# Substitutions in an antibody Fv against phytochrome C

The target was a C-terminal segment of Arabidopsis phytochrome C (UniProt P14714).

Target sequence: YLRHEVKDPEKAISFLQDLLHSSGLSEDQKRLLRTSVLCREQLAKVISDSDIEGIEEGYVELDCSEFGLQESLEAVVKQVMELSIERKVQISCDYPQEVSSMRLYGDNLRLQQILSETLLSSIRFTPALRGLCVSFKVIARIEAIGKRMKRVELEFRIIHPAPGLPEDLVREMFQPLRKGTSREGLGLHITQKLVKLMERGTLRYLRESEMSAFVILTEFPLI

Starting Fv, with its heavy (HC) and light (LC) chains each numbered sequentially: VH: QVQLVQSGAEVKKPGASVKVSCKASGYNFYVYGIHWVRQAPGQGLEWMGLISPYSGNTNYAQKVQGRVTMTADTSTSTAYMDLRSLRSDDTAVYYCARSDYYRGMDVWGQGTTVTVSS VL: DIVMTQTPLSLSVTPGQPASISCKSSQSLLNLEGNTYLYWYLQKPGQPPQLLIYEVSNRFSGVPDRFSGSGSGTDFTLKISRVEAEDVGIYYCMQGTHWPYTFGQGTKVEIK

Predicted complex (target, then binder):
């Protein structure tokens, strides 16, 4: 009941946002529209949080389709750009040229959700000092099984200055949900569970003396 | 240099309270948790609880639940353990230790001896 | 509470000889995310405990490679390939998978 009722207002808001985008807008109006889009996306996340139980138990099915990896990575960076500007934290991207031509079969939206959440957390917990940077690195390892099938193992490294995430957020990410879990911890925990639904998916959080990092491994059929 | 420096020895009577401090230096205090561990004379280690300075959340061992309060003051980088209604079997050395989720208790304080006697 | 049982409780070792300490938990220490939070600490005479091994088998920074940890589920082992005089003290296993965290009873290692 609640899911269906809330979804109808979301469709109406999305339609109005599309109409406003097609009109000639000032920079102030464009900024307000971007904020409205972010709010709508956060509302959609709240609606999809009704799937937390399914994600926790591993019942959620991935919605797989063909997608371009470069477009997905660019979308991820755009999704976190407002916080990057607000906190004065630069994002440095480092991925091989092969990424520009990779087409994958998988759940593009869940991949973007995973990468966006880990990037947002990395930006949020980077000290607001001049010249600090979050590094978004992609490593690709192509595996061919004969001529018929190619797969790519992707390693995503989201690296930020030490000390990184508070210890209790790292704990909330990897331990079962309980009463008192923070919003940031819940988002990270859902992300960790989504990674485990991906083929050969693993998520680790590494803390070193100079930097801390999310390391995400997953594998996709290469088209 | 990462360091935890605890307050000095305490002598208390049964029924009193004790508050042990643990001052952190050389790292970002709010990022790591603080465990409290005690060791009665001639005995093994006993975990008492954990305080997370970032959130203020605590987890206590059942044996001390209701008698202990752990707090953290991020402005002074100091953690506190307040143990009330002291009994003679609370006589122990009390340690604070920094919590790193994967590495456990990687830095320890020097210990604080608390003696409870009439 | 998870009971951690160490054996033996006391060891006397000739210098240069190996030593082995067993730690058994009352429940599996493998969590749903596939991690096992089993630790080893050494308490030298007159000192606070110090971390030796985390997550079953990882040596903490500065710990000599003569120390090794192994095991899974409920059964864990700390090995010292060649015991030295500086290794004297009480060794504790600890689990951090389940609340509340719990220590083993300790194993005292002495030189013959």
């Amino acid at each position: 009941y609640l899911r269906h009722e809330v979804k109808d207002p979301e469709k109406a808001i999305s339609f109005l946002q599309d109409l406003l985008h097609s009109s000639g807008l000032s920079e102030d109006q464009k900024r307000l529209l971007r904020t409205s889009v972010l709010c709508r996306e956060q509302l959609a996340k709240v609606i999809s949080d009704s799937d937390i139980e399914g994600i926790e138990e591993g019942y959620v099915e991935l919605d797989c389709s063909e997608f371009g990896l470069q477009e997905s990575l660019e979308a991820v960076v755009k999704q976190v750009m407002e916080l990057s500007i607000e906190r004065k934290v630069q994002i440095s991207c480092d991925y091989p040229q092969e990424v520009s031509s990779m087409r994958l079969y998988g759940d593009n939206l869940r991949l973007q959700q995973i990468l966006s959440e880990t990037l947002l957390s990395s930006i949020r917990f980077t000290p607001a000092l001049r010249g600090l940077c979050v590094s978004f690195k992609v490593i690709a390892r192509i595996e061919a099984i004969g001529k018929r099938m190619k797969r790519v193992e992707l390693e995503f490294r989201i690296i930020h200055p030490a000390p990184g995430l508070p210890e209790d957020l790292v704990r909330e990410m990897f331990q079962p949900l309980r009463k008192g879990t923070s919003r940031e911890g819940l988002g990270l925990h859902i992300t960790q569970k989504l990674v485990k639904l991906m083929e050969r998916g693993t998520l680790r959080y590494l803390r070193e003396s100079e930097m801390s990092a999310f390391v995400i491994l997953t594998e996709f059929p290469l088209i | 240099q990462v360091q935890l420096v605890q307050s000095g020895a305490e002598v208390k009577k049964p029924g009193a309270s004790v508050k042990v401090s643990c001052k952190a230096s050389g790292y970002n205090f709010y990022v790591y948790g603080i465990h409290w561990v005690r060791q009665a004379p001639g005995q093994g280690l006993e975990w008492m609880g954990l305080i997370s300075p970032y959130s203020g959340n605590t987890n206590y061992a059942q044996k001390v639940q209701g008698r202990v309060t752990m707090t953290a003051d991020t402005s002074t980088s100091t953690a506190y353990m307040d143990l009330r209604s002291l009994r003679s079997d609370d006589t122990a050395v009390y340690y604070c230790a920094r919590s790193d989720y994967y590495r456990g208790m990687d830095v320890w304080g020097q210990g604080t001896t608390v003696t409870v006697s009439s | 509470d998870i009971v951690m049982t160490q054996t033996p409780l006391s060891l006397s070792v000739t210098p240069g000889q190996p030593a082995s300490i067993s730690c058994k938990s009352s429940q599996s220490l493998l969590n749903l995310e596939g991690n096992t939070y089993l630790y080893w600490y050494l308490q030298k005479p007159g000192q606070p405990p110090q971390l030796l091994i985390y997550e079953v088998s990882n040596r903490f920074s500065g710990v000599p490679d003569r120390f090794s940890g192994s095991g899974s589920g409920t059964d864990f082992t700390l090995k010292i390939s060649r015991v030295e005089a500086e290794d004297v003290g009480i060794y504790y296993c600890m689990q951090g998978t389940h609340w509340p965290y719990t220590f083993g009873q300790g194993t005292k290692v002495e030189i013959k």

All the structures and binding effects here were computed, and none was measured.

## The CDR-L1, CDR-H2 and CDR-H1 contacts

The first mutant was LC E33Y, at a glutamate that lay against target Phe174 and formed a salt bridge with target Lys193. With this substitution included, the binder was predicted to fall far short of the starting design. No reliable binding pose emerged. Tyrosine could in principle have packed against phenylalanine, so the lost charge or the extra bulk was the likely problem.

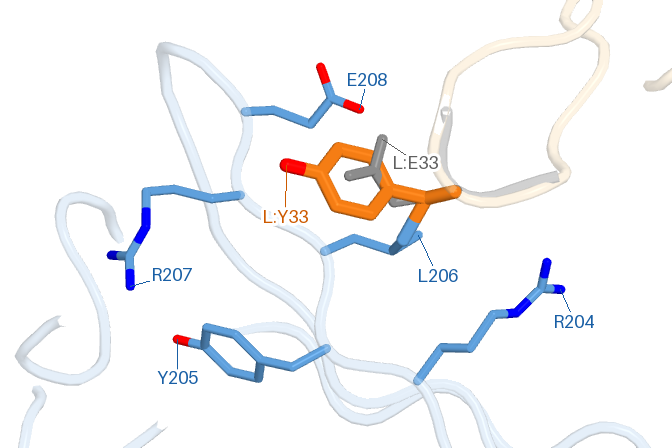
LC E33Y near target Arg204 to Glu208, with the old binder overlaid on the new pose (old side chain gray, new one orange, target residues blue). These views use one predicted model apiece and draw its polar contacts as dashes; the text follows the consensus of the predictions, so the two can differ.

HC Y54F altered a CDR-H2 ring that rested on target Phe125, Pro166, Asp168 and Leu169. For this mutant, predicted binding deteriorated sharply from the start, and the Fv could not be placed with confidence. Only a hydroxyl had gone, which suggested that it mattered, although the packing contacts did not show why.

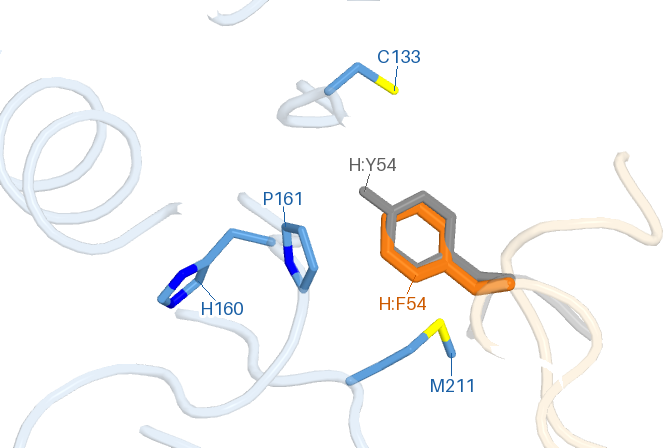
HC Y54F, with the old binder overlaid on the new pose, near target Cys133, His160, Pro161 and Met211.

HC Y32D replaced a CDR-H1 tyrosine that leaned on target Arg207. Following this substitution, the Fv was expected to bind much less tightly than the start. Its pose was uncertain. Aspartate can pair with arginine, but it probably lacked the reach and packing surface needed here.

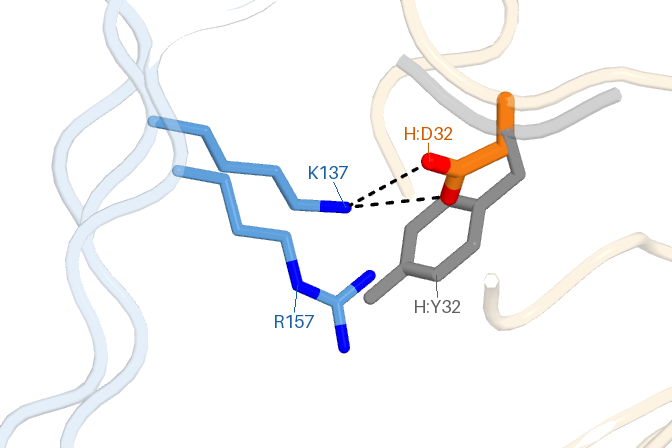
HC Y32D, with the old binder overlaid on the new pose, near target Lys137 and Arg157.

LC N31H changed a CDR-L1 asparagine that had no consistent contact with the target. The computed effect on binding was favorable, making this the best design so far. The histidine grazed target Phe174 and Gln175, and nearby LC Glu33 gained a backbone hydrogen bond to target Lys196. The larger ring may have helped seat the loop.

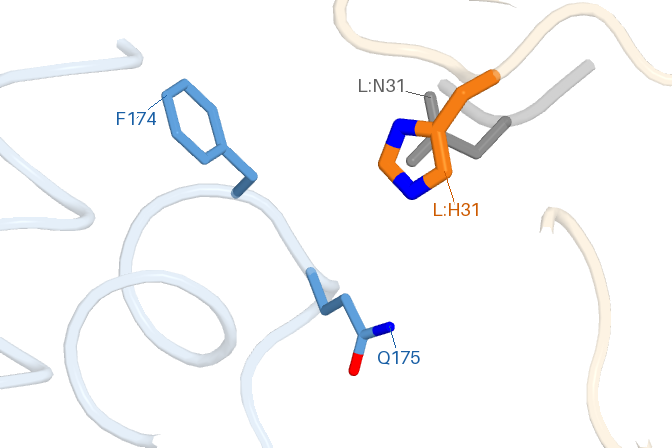
LC N31H beside target Phe174 and Gln175.

## The heavy chain around target Pro163, Pro166 and Glu167

Building on LC N31H, the next mutant combined HC Y30F and HC Y32L, whose tyrosines touched target Pro166 and Arg207, respectively. With both included, predicted binding closely tracked the best design so far, and neither was kept. HC Phe30 made no lasting contact, while HC Leu32 reached both target Glu167 and Arg207. HC Tyr102 gained packing against target Tyr205, but the new LC Glu33 backbone bond disappeared. These gains and losses may have cancelled, with leucine supplying packing that aspartate could not.

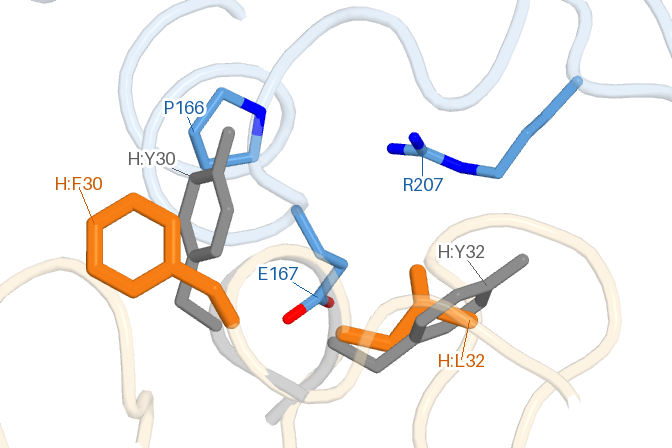
HC Y30F and Y32L with target Pro166, Glu167 and Arg207.

HC Y30N and HC Y54E replaced two rings that met target Pro166, the second also touching target Phe125 and Leu169. Modelled binding deteriorated greatly against the best design so far, leaving no dependable pose. Putting a carboxylate on that hydrophobic patch was a plausible cause. Even phenylalanine had failed at HC position 54, suggesting a specific need for tyrosine, though this pair's effects could not be separated.

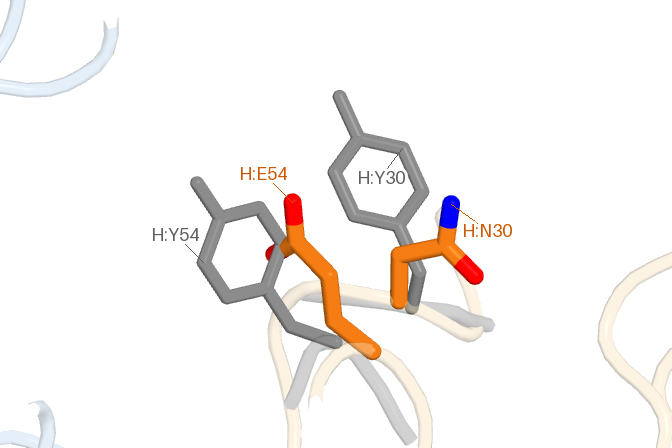
HC Y30N and Y54E, with the old binder overlaid on the new pose.

HC G33H and HC S99K changed two small residues that hydrogen-bonded to target Glu167, the glycine through its backbone. Following these substitutions, the Fv was predicted to bind far less tightly than the best design so far. No trustworthy pose was found. Although lysine complements glutamate in charge, either larger side chain could have crowded the space around target Glu167.

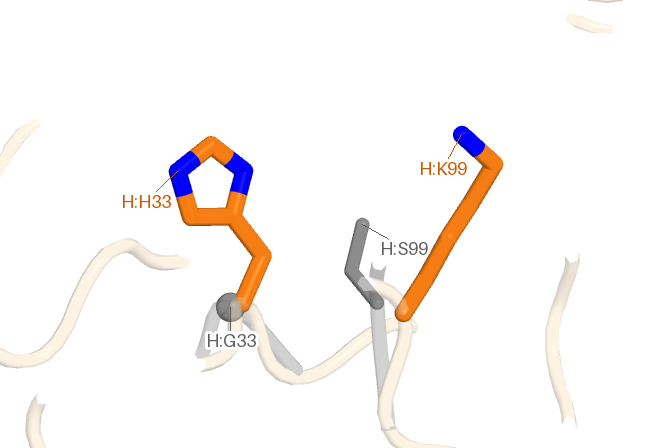
HC G33H and S99K, with the old binder overlaid on the new pose.

HC N28T and HC Y30T replaced CDR-H1 residues lying against target Pro163 and Pro166, respectively. The prediction for binding came out favorable, and both joined LC N31H in the best design so far. HC Thr28 kept its proline contact, HC Thr30 only brushed its own, and HC Tyr102 settled against target Tyr205. Compact, beta-branched side chains may have suited the loop, but neither could be credited alone. The HC Tyr102 contact was an incomplete explanation, since it had also appeared in the neutral HC Y30F/Y32L mutant.

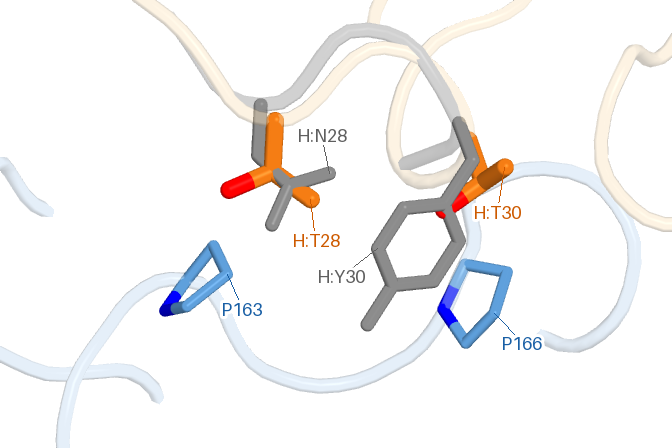
HC N28T and Y30T beside target Pro163 and Pro166.

## Light-chain contacts with arginines, and CDR-H1

HC T28N was paired with LC E55M. The threonine touched target Pro163, and the CDR-L2 glutamate formed a salt bridge with target Arg204. With this pair included, the binder was expected to underperform the best design so far by a wide margin, and its placement became unreliable. Earlier designs had accommodated HC Asn28, so suspicion fell mainly on the uncharged methionine, which could not maintain the salt bridge. It was never tested alone, however.

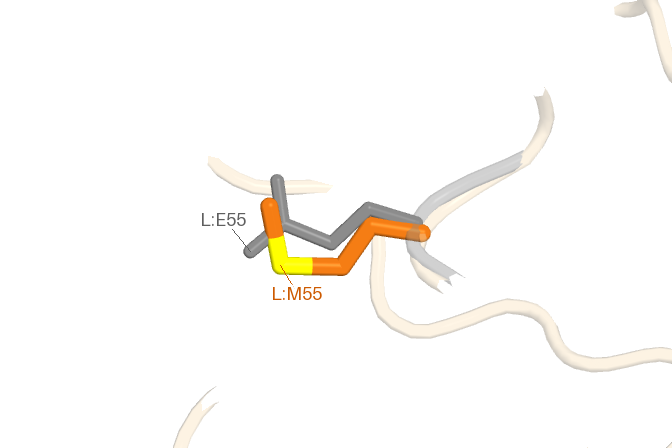
LC E55M, with the old binder overlaid on the new pose.

LC Y101D replaced a CDR-L3 tyrosine that hydrogen-bonded to target Arg171. Predicted binding stayed about level with the best design so far, so the tyrosine was retained. The aspartate found no steady partner. In CDR-H2, HC Ser55 gained a backbone hydrogen bond to target Asp168, while HC Ser52, Tyr54 and Asn59 lost contacts with target Asp168, Leu169 and Arg178, respectively. The tyrosine's bond appeared dispensable, but the contacts did not explain why these losses cost so little.

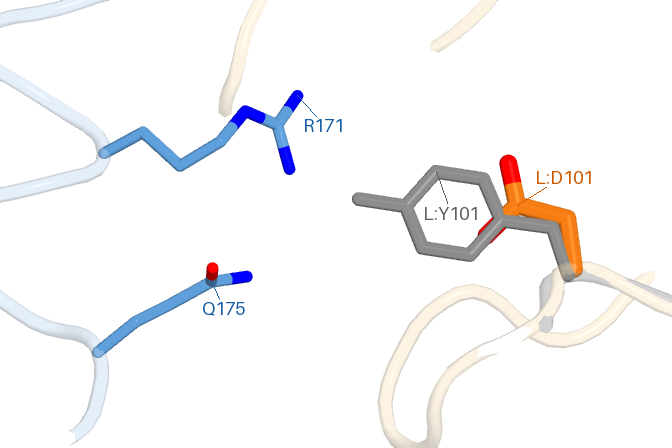
LC Y101D with target Arg171 and Gln175.

HC T28N was then combined with HC V31D. Both old residues rested on target Pro163, and the valine also shared a backbone-to-backbone hydrogen bond with target Glu167. Following the pair, computed binding was much weaker than for the best design so far, with no credible pose. Since HC Asn28 had been tolerated before, the likelier cause was burying a charge against the nonpolar proline, though that remained an inference.

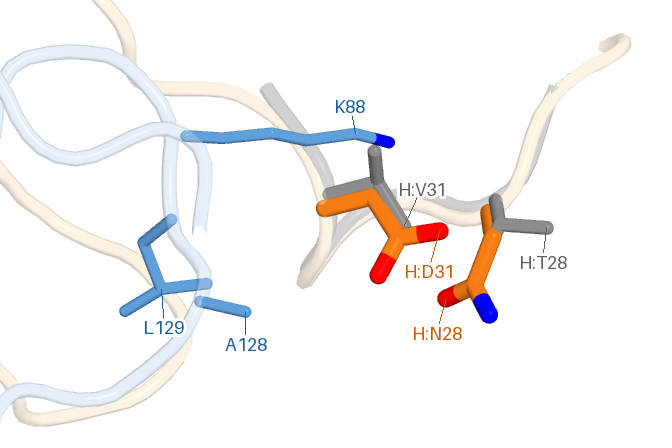
HC T28N and V31D, with the old binder overlaid on the new pose, near target Lys88, Ala128 and Leu129.

## CDR-H2 around target Asp168 and Arg171

HC L50W enlarged a residue that only just reached target Arg171. Its modelled effect on binding was favorable, and it was carried into the best design so far. The tryptophan hydrogen-bonded to target Glu167 and lay against target Asp168 and Arg171. New hydrogen bonds also linked HC Asn57 to target Asp168 and LC His31 to target Gln175. Those from HC Asn59, LC Asn35 and LC Trp99 to target Arg178, Arg204 and Gln175, respectively, were lost. The indole probably filled space that leucine had left open while offering the glutamate an NH donor.

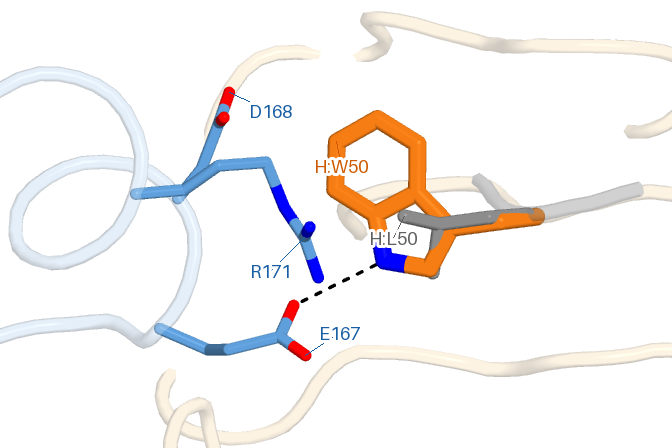
HC L50W with target Glu167, Asp168 and Arg171.

HC S52Y replaced a small serine that sat against target Asp168. With it included, the binder was predicted to trail the best design so far badly. The tyrosine contacted target Glu167, Asp168 and Arg171, hydrogen-bonding to the arginine, but HC Trp50 lost its hold on those same residues. HC Asp100 also came close to the like charge of target Glu167. Competition between the rings and this repulsion probably outweighed the gains, which included an HC Tyr101 backbone bond to target Glu167 and HC Tyr102 packing against target Phe174.

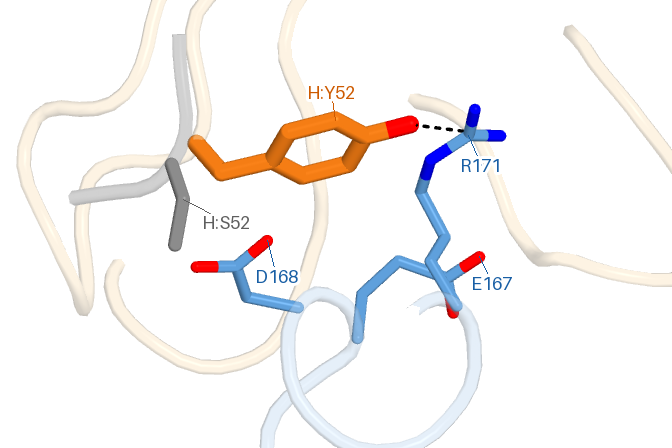
HC S52Y with target Glu167, Asp168 and Arg171.

HC S52Y was also tried with HC Y54V, changing both the serine beside target Asp168 and the ring on target Phe125, Pro166 and Leu169. For this mutant, predicted binding deteriorated severely against the best design so far, and no pose could be trusted. Valine evidently did not compensate for the bulk at HC position 52, and it probably gave up useful tyrosine contacts as well.

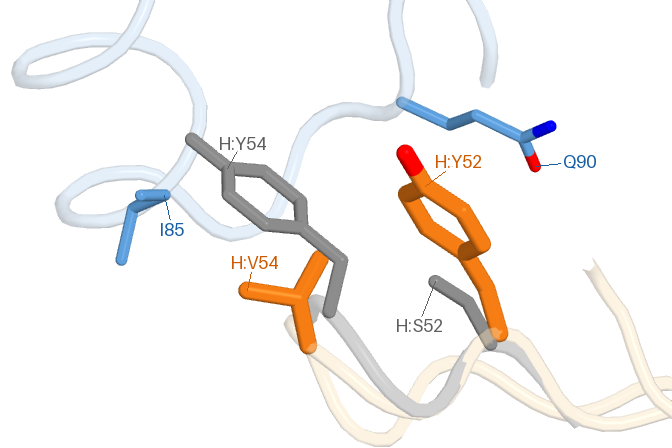
HC S52Y and Y54V, with the old binder overlaid on the new pose, near target Ile85 and Gln90.

## The whole interface

The best design overall carried HC N28T, HC Y30T, HC L50W and LC N31H. It was predicted to bind far better than the start, with a confidently modelled interface.

Its sequence: VH: QVQLVQSGAEVKKPGASVKVSCKASGYTFTVYGIHWVRQAPGQGLEWMGWISPYSGNTNYAQKVQGRVTMTADTSTSTAYMDLRSLRSDDTAVYYCARSDYYRGMDVWGQGTTVTVSS VL: DIVMTQTPLSLSVTPGQPASISCKSSQSLLHLEGNTYLYWYLQKPGQPPQLLIYEVSNRFSGVPDRFSGSGSGTDFTLKISRVEAEDVGIYYCMQGTHWPYTFGQGTKVEIK

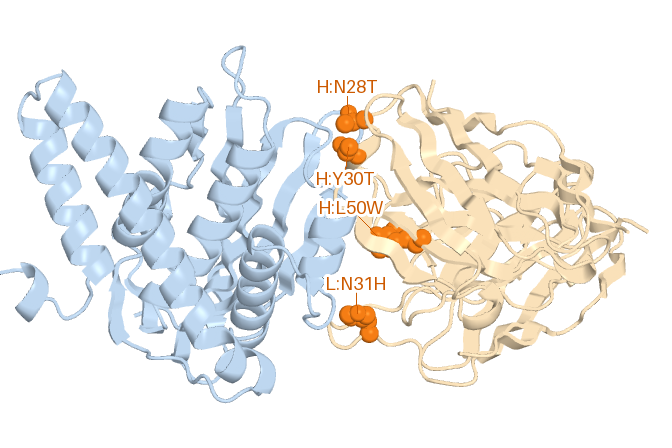
The final complex, with the target pale blue, the binder pale orange and side chains that differ from the start as orange spheres.

The predictions favored HC Trp50, a large ring with a hydrogen-bond donor, against target Glu167, Asp168 and Arg171, with small residues kept at HC Gly33, Ser52 and Ser99. Along the target's prolines and neighboring hydrophobic patch, they favored HC Tyr54 with its hydroxyl, nonpolar HC Val31, and threonines together at HC positions 28 and 30. Target Arg207 appeared to need a packing partner at HC position 32, either tyrosine or possibly leucine.

On the light chain, the predictions preferred LC His31 beside target Gln175, and the acidic LC Glu33 and Glu55 toward the target's basic residues, while LC position 101 was more forgiving. They argued against removing those glutamates, introducing acids at HC packing positions 31, 32 or 54, or crowding more bulk around target Glu167 and HC Trp50.